Ranked variants of a nanobody against a nicotinamide-nucleotide amidohydrolase family protein

The target is a nicotinamide-nucleotide amidohydrolase family protein from Actinomycetes: MTTDPAAGAAPVTSPAAGLVSSLRERRLTIATAESLTAGLISAAIADVPGASAVLRGGLSAYATEVKRECLSISAELIERHGVISPECAEAMAYQSRVVFGADLAISATGVAGPDQQEGQPVGTVFIAVATAADLQTSRLDLSGSRRAIRLGTVEAALSLAHSVVAAMGKAAGGHSSVPSGDG

The starting binder is a nanobody, numbered sequentially along its chain: EVQLVESGGGLVQPGGSLRLSCAASGFTKFYKYPIGWVRRAPGKGEELVARIIPLVGETSYADSVKGRFTISADISKNTAYLQMNSLRVEDTAVYYCARADILFGDSVEDFDYWGQGTLVTVSS

Predicted structure:
């Protein structure tokens, strides 16, 4: 039996650890809706000790039909804007928050390659974070292999979520979805 | 400067129909936050009768209007509509278009921007 079971899969980064720590301090929960990353964002969160207190779940909405069927994203939105769009990322984050009953949700959709999609070049990615109050969205223009684009997306999505949580912790305490634990 | 302008109110007989419009201007990303219709009848409090989140097409209705009223939005025109069918005398009220600054607003207290209102009178 080898002694190297997880060396190549360790995704632990400062963004994931910092995010989990901040969520725990504020007693907030998070969910995911992932297209191109296919569960890597959720897995990166789950790798952090203590994640079970904050991670509600996630959906790998990889196929366009799954975005409609499992996340109730309208056919009109997809027809008008496509799935490689800030609107789709925003809708994915919004619906994931509702479906999983979380305080926040992260989404990601984009082109990992090798071919372009919807006229968008490889490396075009949209990430979004939904809270009760707002949606924050970022466009990424990533380079490299399919794997590099997917992992770069994970890093950026976790960093965006961490910055959103940091902005929430002060005056937004009254809007927390966890009133008994809000302190 | 943000603005909501209602139109389409008027006098109608019971059983009739009206369509209210709410033209929104000055909002960054009109589609992102709830827009709805609140009515105030004489001697009654405010009632959120319908709301829509244009981004996702999610709607909700007060029990008093379910099946009779339909809210919709045209994102390209920054406009929300309330189609009111099978109107009753108790639907007589001033109807206000309102917009929330929070994503999941679902009660009157969540709405931050208000139009001036349009009167709907249902009477024979």
């Amino acid at each position: 039996m080898t002694t190297d079971p997880a060396a190549g899969a360790a995704p632990v980064t400062s963004p994931a650890a910092g995010l989990v720590s901040s969520l725990r301090e504020r007693r907030l929960t998070i969910a995911t809706a992932e297209s191109l990353t296919a569960g890597l964002i959720s897995a990166a969160i789950a790798d952090v000790p203590g994640a079970s207190a904050v991670l509600r779940g996630g959906l790998s909405a990889y196929a366009t039909e799954v975005k409609r069927e499992c996340l109730s994203i309208s056919a009109e939105l997809i027809e008008r804007h496509g799935v490689i769009s800030p609107e789709c990322a925003e809708a994915m984050a919004y619906q994931s928050r509702v479906v999983f009953g979380a305080d926040l949700a992260i989404s990601a959709t984009g082109v990992a390659g090798p071919d372009q999609q919807e006229g968008q070049p490889v490396g075009t990615v949209f990430i979004a974070v939904a809270t009760a109050a707002d949606l924050q969205t970022s466009r990424l223009d990533l380079s490299g292999s399919r794997r590099a684009i997917r992992l770069g997306t994970v890093e950026a999505a976790l960093s965006l979520a961490h910055s959103v949580v940091a902005a929430m912790g002060k005056a937004a305490g009254g809007h927390s979805s966890v009133p008994s634990g809000d302190g | 400067e943000v603005q909501l302008v209602e139109s389409g109110g008027g006098l109608v007989q019971p059983g009739g129909s009206l369509r209210l419009s709410c033209a929104a201007s000055g909002f960054t990303k009109f589609y992102k936050y709830p827009i709805g219709w609140v009515r105030r009848a004489p001697g009654k409090g405010e009632e959120l009768v319908a709301r829509i989140i244009p981004l996702v097409g999610e709607t909700s209705y007060a029990d008093s209007v379910k099946g009779r009223f339909t809210i919709s939005a045209d994102i390209s025109k920054n406009t929300a509509y309330l189609q009111m069918n099978s109107l009753r005398v108790e639907d007589t009220a001033v109807y206000y278009c309102a917009r929330a600054d929070i994503l999941f607003g679902d009660s009157v207290e969540d709405f931050d921007y208000w139009g001036q209102g349009t009167l709907v009178t249902v009477s024979s």

All structures and binding outcomes here are computed predictions, not laboratory measurements.

Candidate 1. The Tyr31 to Gly form of the binder is predicted to grip the target less tightly than the starting design, which remains the current lead. In CDR1, Tyr31 rests against target Glu87 and hydrogen bonds to target Glu90. Glycine has no side chain to do either job, which may be why the variant cannot be placed reliably on the target.

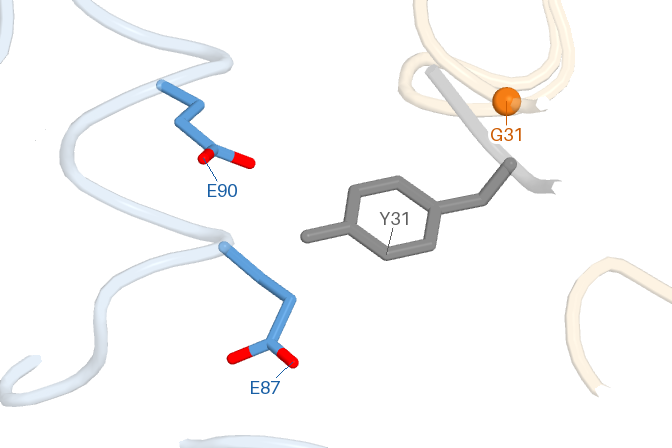
Tyr31 to Gly beside target Glu87 and Glu90, with the old side chain in gray, the new residue in orange and target residues in blue. The close-ups each come from a single predicted structure, whose polar contacts are dashed; a bond that most other predictions lack is treated as absent in the text.

Candidate 2. For Tyr31 to Thr, Ile53 to Thr, Ile102 to Val and Phe104 to Ile together, the predicted outcome against the current lead is a loss. Besides removing the Tyr31 ring, this shrinks CDR2's Ile53, which touches target Tyr94, and CDR3's Ile102 and Phe104, which meet the target loop at Ala133 and Ala132. No dependable binding geometry emerges, and no single substitution can be blamed.

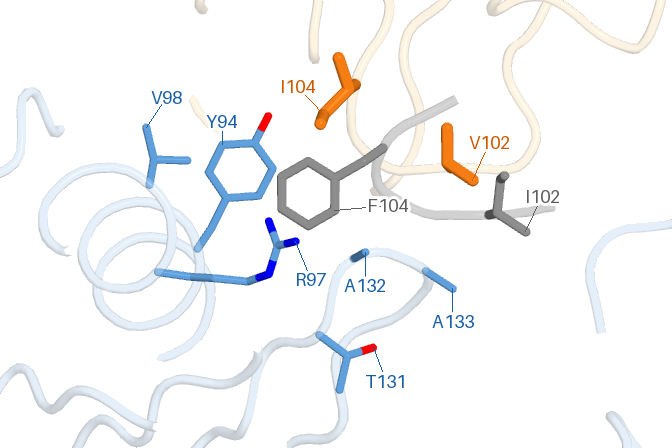
Phe104 to Ile and Ile102 to Val, with target Tyr94, Arg97, Ala132 and Ala133.

Candidate 3. After Val56 to Ala, the binder is expected to hold the target more loosely than the current lead does. Val56, in CDR2, nestles against Ala91, Tyr94 and Gln95 on a target helix. The variant's placement is uncertain, but alanine is probably too small to fill that space.

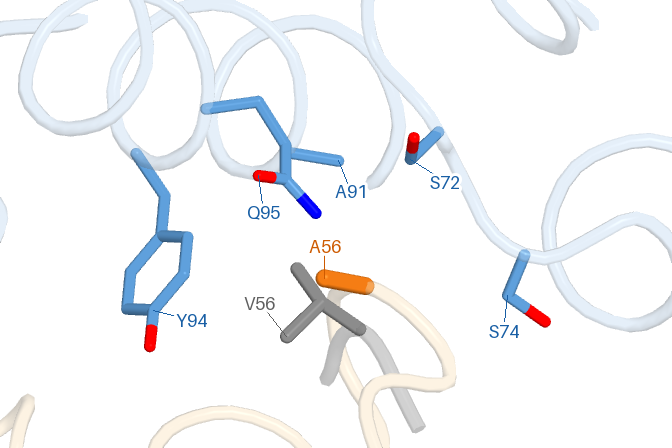
Val56 to Ala, with target Ala91, Tyr94 and Gln95.

Candidate 4. The combination of Lys32 to Ile, Leu55 to Asn, Val56 to Tyr and Ile102 to Leu is predicted to be affinity-reducing. It removes the charge that pairs binder Lys32 with target Asp134, and puts a polar amide where binder Leu55 lies against target Glu90 and Ala91. Either could matter, as could the reshaped side chains at 56 and 102, but the modelled complex is too uncertain to say.

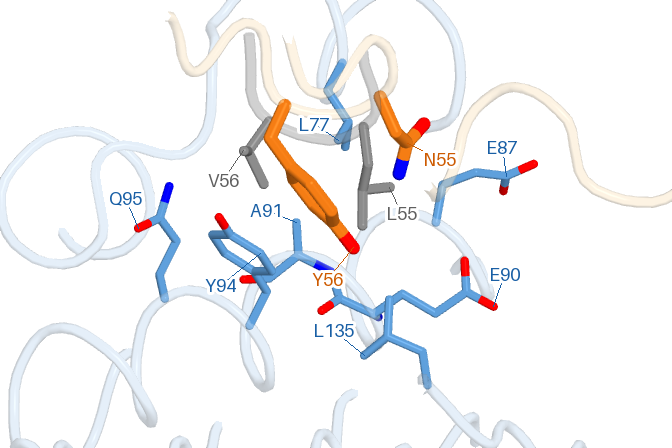
Val56 to Tyr and Leu55 to Asn, laid onto the earlier design's pose near target Glu90, Ala91, Tyr94 and Gln95.

Candidate 5. Carrying Val56 to Tyr alone, the binder underperforms the current lead in predicted binding. No convincing arrangement replaces valine's fit against target Ala91, Tyr94 and Gln95. Since both the smaller alanine and the larger tyrosine lose, this site appears to select for size.

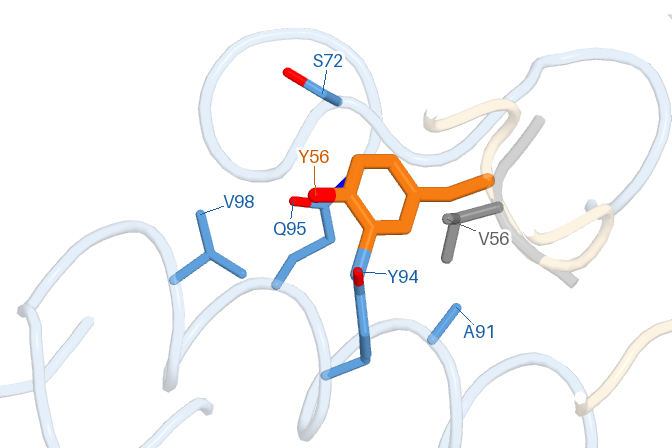
Val56 to Tyr, with target Ala91, Tyr94, Gln95 and Val98.

Candidate 6. The Phe104 to Asp form is predicted to grip the target far more tightly, and it becomes the current lead. Phenylalanine lies against target Tyr94, Arg97, Val98, Thr131 and Ala132. Aspartate gives up most of that packing, keeps the contact and backbone hydrogen bond with Ala132, and forms a salt bridge with Arg97. Pairing with the arginine's positive charge is apparently worth more than covering the patch with a ring.

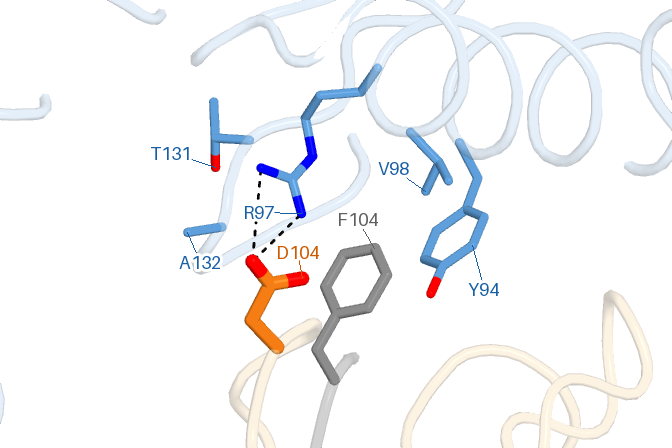
Phe104 to Asp, with target Tyr94, Arg97, Val98, Thr131 and Ala132.

Candidate 7. The computed outcome for Tyr31 to Asn, Leu55 to Val, Leu103 to Gly and Asp112 to Lys is a large loss against the current lead. In CDR3, Leu103 contacts target Tyr94 and Ala133 through Leu135, while its backbone hydrogen bonds to target Ala132 and Ala133. Glycine removes that side chain and may loosen the loop. However, the other substitutions also alter contact residues, including Asp112 beside target Val178, and no clear docking geometry remains to interpret.

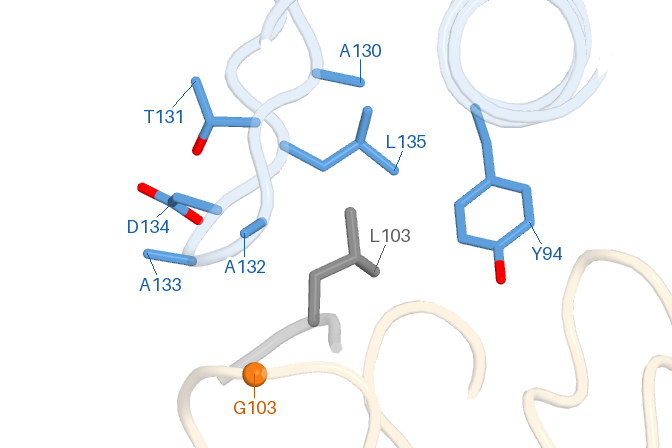
Leu103 to Gly, laid onto the earlier design's pose near target Tyr94 and Ala132 through Leu135.

Candidate 8. After Lys32 to Asn, the modelled hold on the target is looser than the current lead's. In this lead, the CDR1 lysine touches target Leu135 and hydrogen bonds to its backbone. Asparagine keeps the touch but loses the bond, plausibly because it is too short to reach.

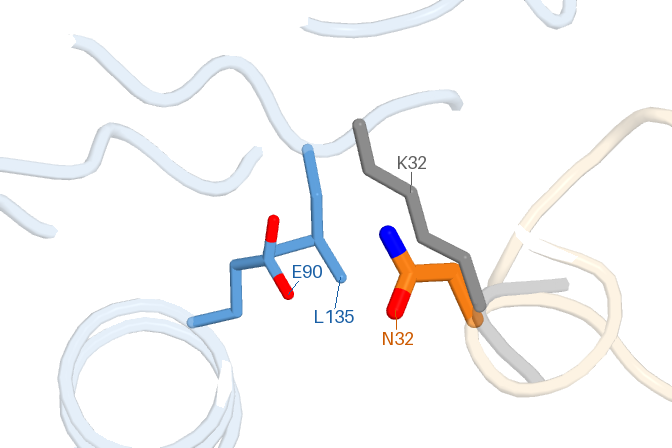
Lys32 to Asn, with target Glu90 and Leu135.

Candidate 9. Together, Tyr31 to Thr, Lys32 to Ala, Asp101 to Gln and Asp104 to Ile are predicted to be strongly affinity-reducing. The complex is poorly defined, but isoleucine cannot form a salt bridge with target Arg97, and the CDR1 substitutions remove side chains that earlier candidates suggest are useful. Binder Asp101 only grazes target Ala133. The damage may well be shared.

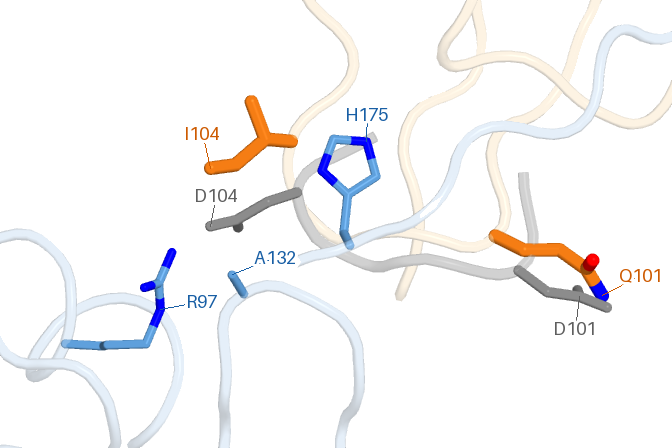
Asp104 to Ile and Asp101 to Gln, with target Arg97, Ala132 and His175.

Candidate 10. With Tyr33 to His, Ile53 to Val, Glu58 to Asp and Asp112 to Ile, the binder outperforms the current lead in predicted binding, and all four substitutions carry forward. Position 33 trades a hydrogen bond to target Asp134 for one to the backbone of target Ala133. The shorter Val53 and Asp58 both stay against target Tyr94, with Asp58 preserving the hydrogen bond. Ile112 only brushes target Val178 and Pro179, whereas aspartate rested on Val178. These modest changes do not reveal where the gain comes from.

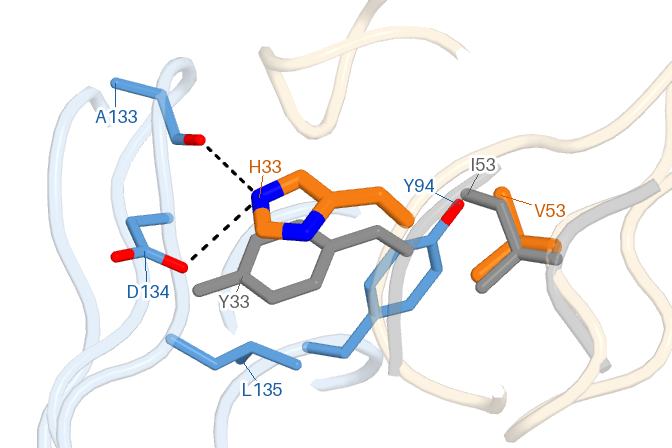
Tyr33 to His and Ile53 to Val, with target Tyr94, Ala133, Asp134 and Leu135.

Candidate 11. The form combining Tyr31 to Trp, Lys32 to Gln, Val56 to Leu and Leu103 to Met is predicted to grip far less tightly than the current lead. Each swap looks fairly conservative, yet glutamine lacks the charge for the salt bridge this lead makes with target Asp134. The others change size or shape against the target helix, so crowding may contribute, though the variant has no trustworthy placement to confirm it.

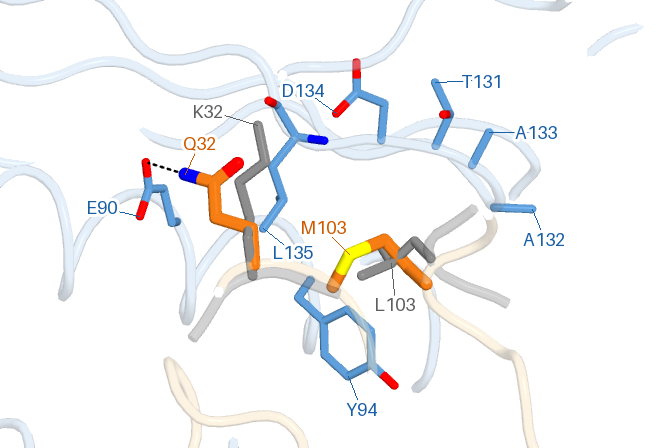
Leu103 to Met and Lys32 to Gln, with target Tyr94, Ala133, Asp134 and Leu135.

Candidate 12. For Asp104 to Lys, the predicted outcome relative to the current lead is a large loss. The salt bridge to target Arg97 disappears, and lysine scarcely reaches target Ala132. The binder also shifts: its Tyr31 leaves target Glu87, its Asp58 loses the hydrogen bond to target Tyr94, and its Leu103 loses the backbone bond to target Ala133 while settling against Ala132. Repulsion from the arginine likely explains how one substitution disturbs all three binding loops.

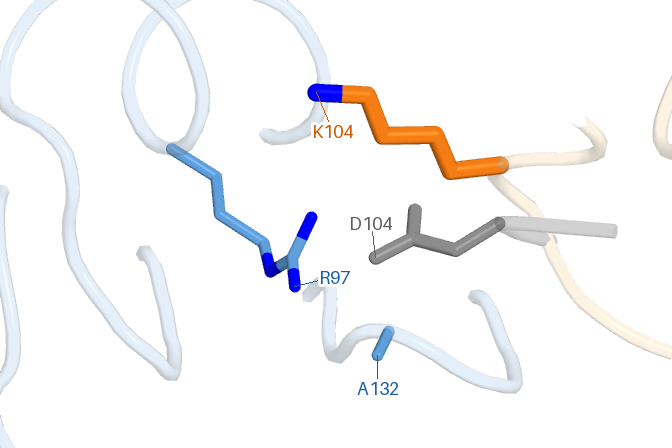
Asp104 to Lys, with target Arg97 and Ala132.

Candidate 13. After Leu55 to Val, Asp104 to Met, Ile112 to Val and Tyr113 to Phe, the binder is expected to hold on far more loosely than the current lead. Its position on the target is unresolved. Methionine forfeits the charge pairing with target Arg97, and valine has less reach than Leu55, which spans target Leu77, Glu87, Glu90 and Ala91. These seem likelier causes than binder positions 112 and 113, which make little or no steady contact.

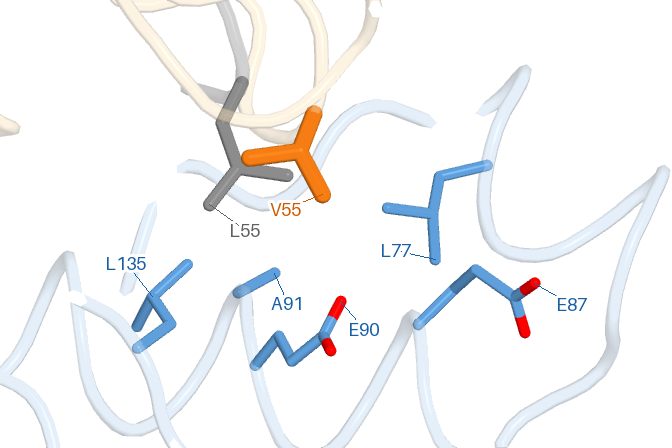
Leu55 to Val, with target Leu77, Glu87, Glu90 and Ala91.

Candidate 14. His33 to Lys is predicted to be affinity-enhancing, and this variant becomes the current lead. Histidine's hydrogen bond to the backbone of target Ala133 gives way to packing and a salt bridge with target Asp134. A long, flexible, positive side chain seems well suited to this acidic residue, which the neighboring binder Lys32 also engages.

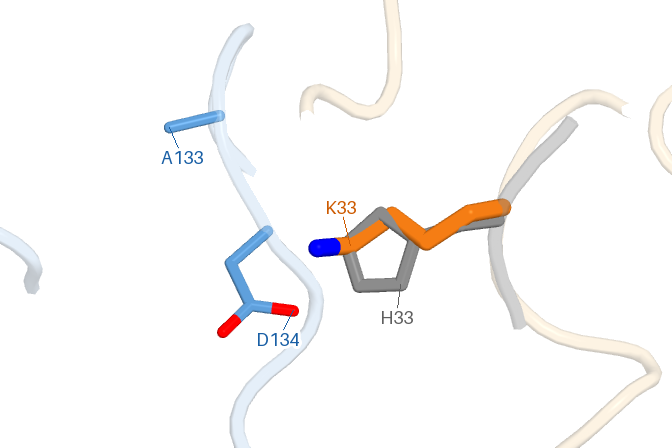
His33 to Lys, with target Ala133 and Asp134.

Candidate 15. Bearing Leu55 to Val, Val56 to Leu, Asp101 to Pro and Ile102 to Thr, the binder falls far short of the current lead in predicted binding. The CDR2 pair stays hydrophobic but swaps sizes over target Ala91. Near target Ala133, proline restricts the CDR3 backbone and threonine makes a nonpolar contact residue more polar. Without a credible model of the complex, either loop could be responsible.

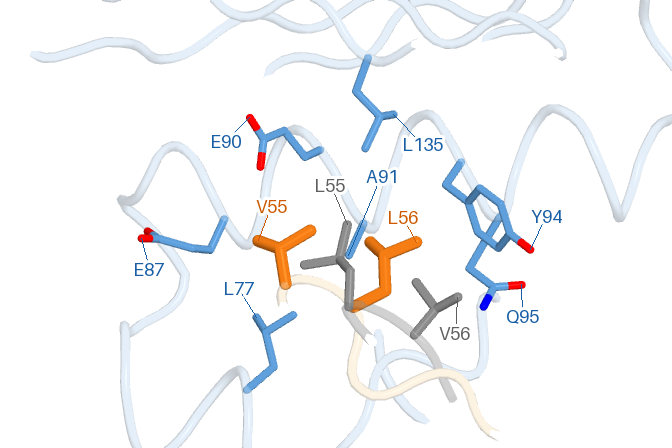
Val56 to Leu and Leu55 to Val, with target Glu87, Glu90, Ala91, Tyr94 and Gln95.

Candidate 16. The form with Tyr31 to Arg, Arg51 to Leu, Asp101 to Pro and Leu103 to Tyr is predicted to grip much less tightly than the current lead. Arginine at 31 could in principle pair with target Glu87 or Glu90, but no reliable arrangement appears. Binder Arg51 and Asp101 only skim the target, whereas Leu103 fits between target Tyr94 and the Ala133 loop, where tyrosine may be too bulky. The individual effects cannot be separated.

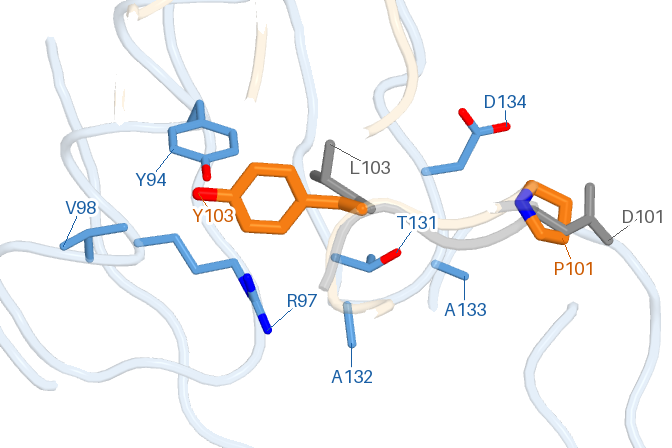
Leu103 to Tyr and Asp101 to Pro, laid onto the earlier design's pose near target Tyr94, Arg97, Ala132 and Ala133.

Candidate 17. The computed outcome for Asp106 to Tyr is a wash, so the current lead stays. The binder's orientation shifts, but neither residue at this CDR3 position keeps a steady contact with the target, which probably explains why such different chemistry matters so little.

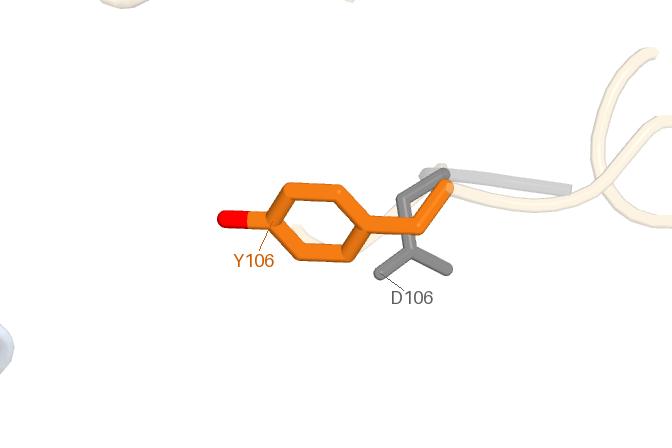
Asp106 to Tyr, with the old binder laid onto the new pose and no target residue close enough to draw.

Candidate 18. After Leu55 to Lys, the binder is predicted to hold the target far more loosely than the current lead does. Leucine lies against target Glu87, Glu90 and Ala91, so a positive charge might seem attractive, yet the variant finds no well-defined fit. Leucine probably covers the alanine and the nonpolar stems of the glutamates, where burying a charge would be costly.

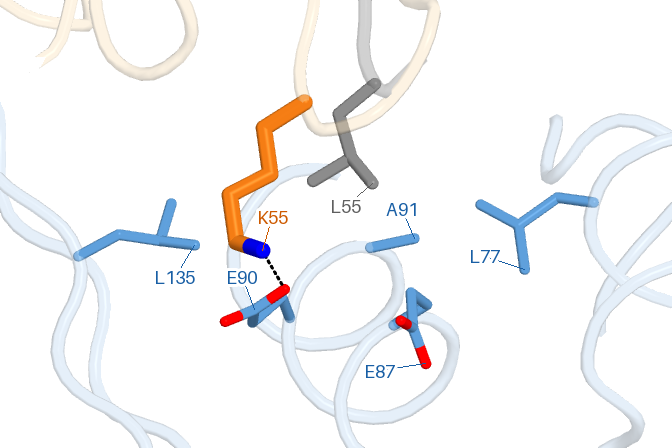
Leu55 to Lys, with target Leu77, Glu87, Glu90 and Ala91.

The best design overall is candidate 14, which has a confidently modelled interface and far better predicted binding than the start. It carries Tyr33 to Lys (by way of His), Ile53 to Val, Glu58 to Asp, Phe104 to Asp and Asp112 to Ile.

Its sequence is: EVQLVESGGGLVQPGGSLRLSCAASGFTKFYKKPIGWVRRAPGKGEELVARIVPLVGDTSYADSVKGRFTISADISKNTAYLQMNSLRVEDTAVYYCARADILDGDSVEDFIYWGQGTLVTVSS

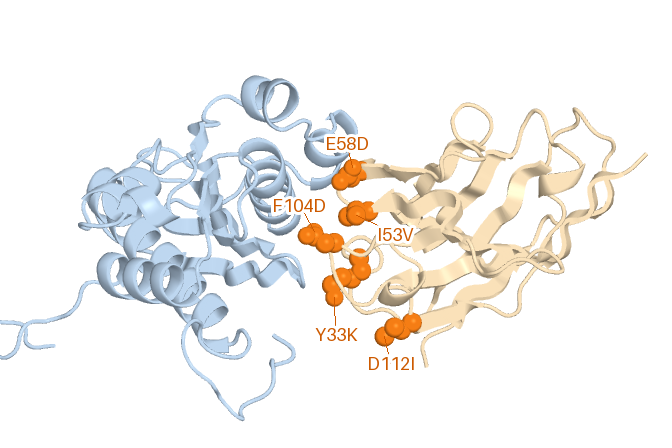
The whole final complex, with the target in pale blue, the binder in pale orange and side chains that differ from the start as orange spheres.

Against this target, the predictions favor matched charges around a closely fitted nonpolar patch. The clearest preference is for aspartate at binder position 104, facing target Arg97. Lysines at binder positions 32 and 33 suit target Asp134, while binder Lys29 and Tyr31 meet target Glu90 with a salt bridge and a hydrogen bond, respectively.

Along the target helix, the models favor leucine at binder position 55 and valine at 56, with Val53 and Asp58 accommodated beside target Tyr94. Binder Ile102 and Leu103 cover the target loop at Ala133, and backbone hydrogen bonds from 103 and 104 secure it. Positions 102 and 103 change only in combinations, so their side-chain preferences are less certain.

The predictions disfavor lysine at 55 or 104, removing the side chain at 31, shortening 32 to asparagine, and making 56 smaller or much larger. A nearby opposite charge does not by itself justify a charged substitution: it appears to help where a salt bridge can form without upsetting the surrounding fit.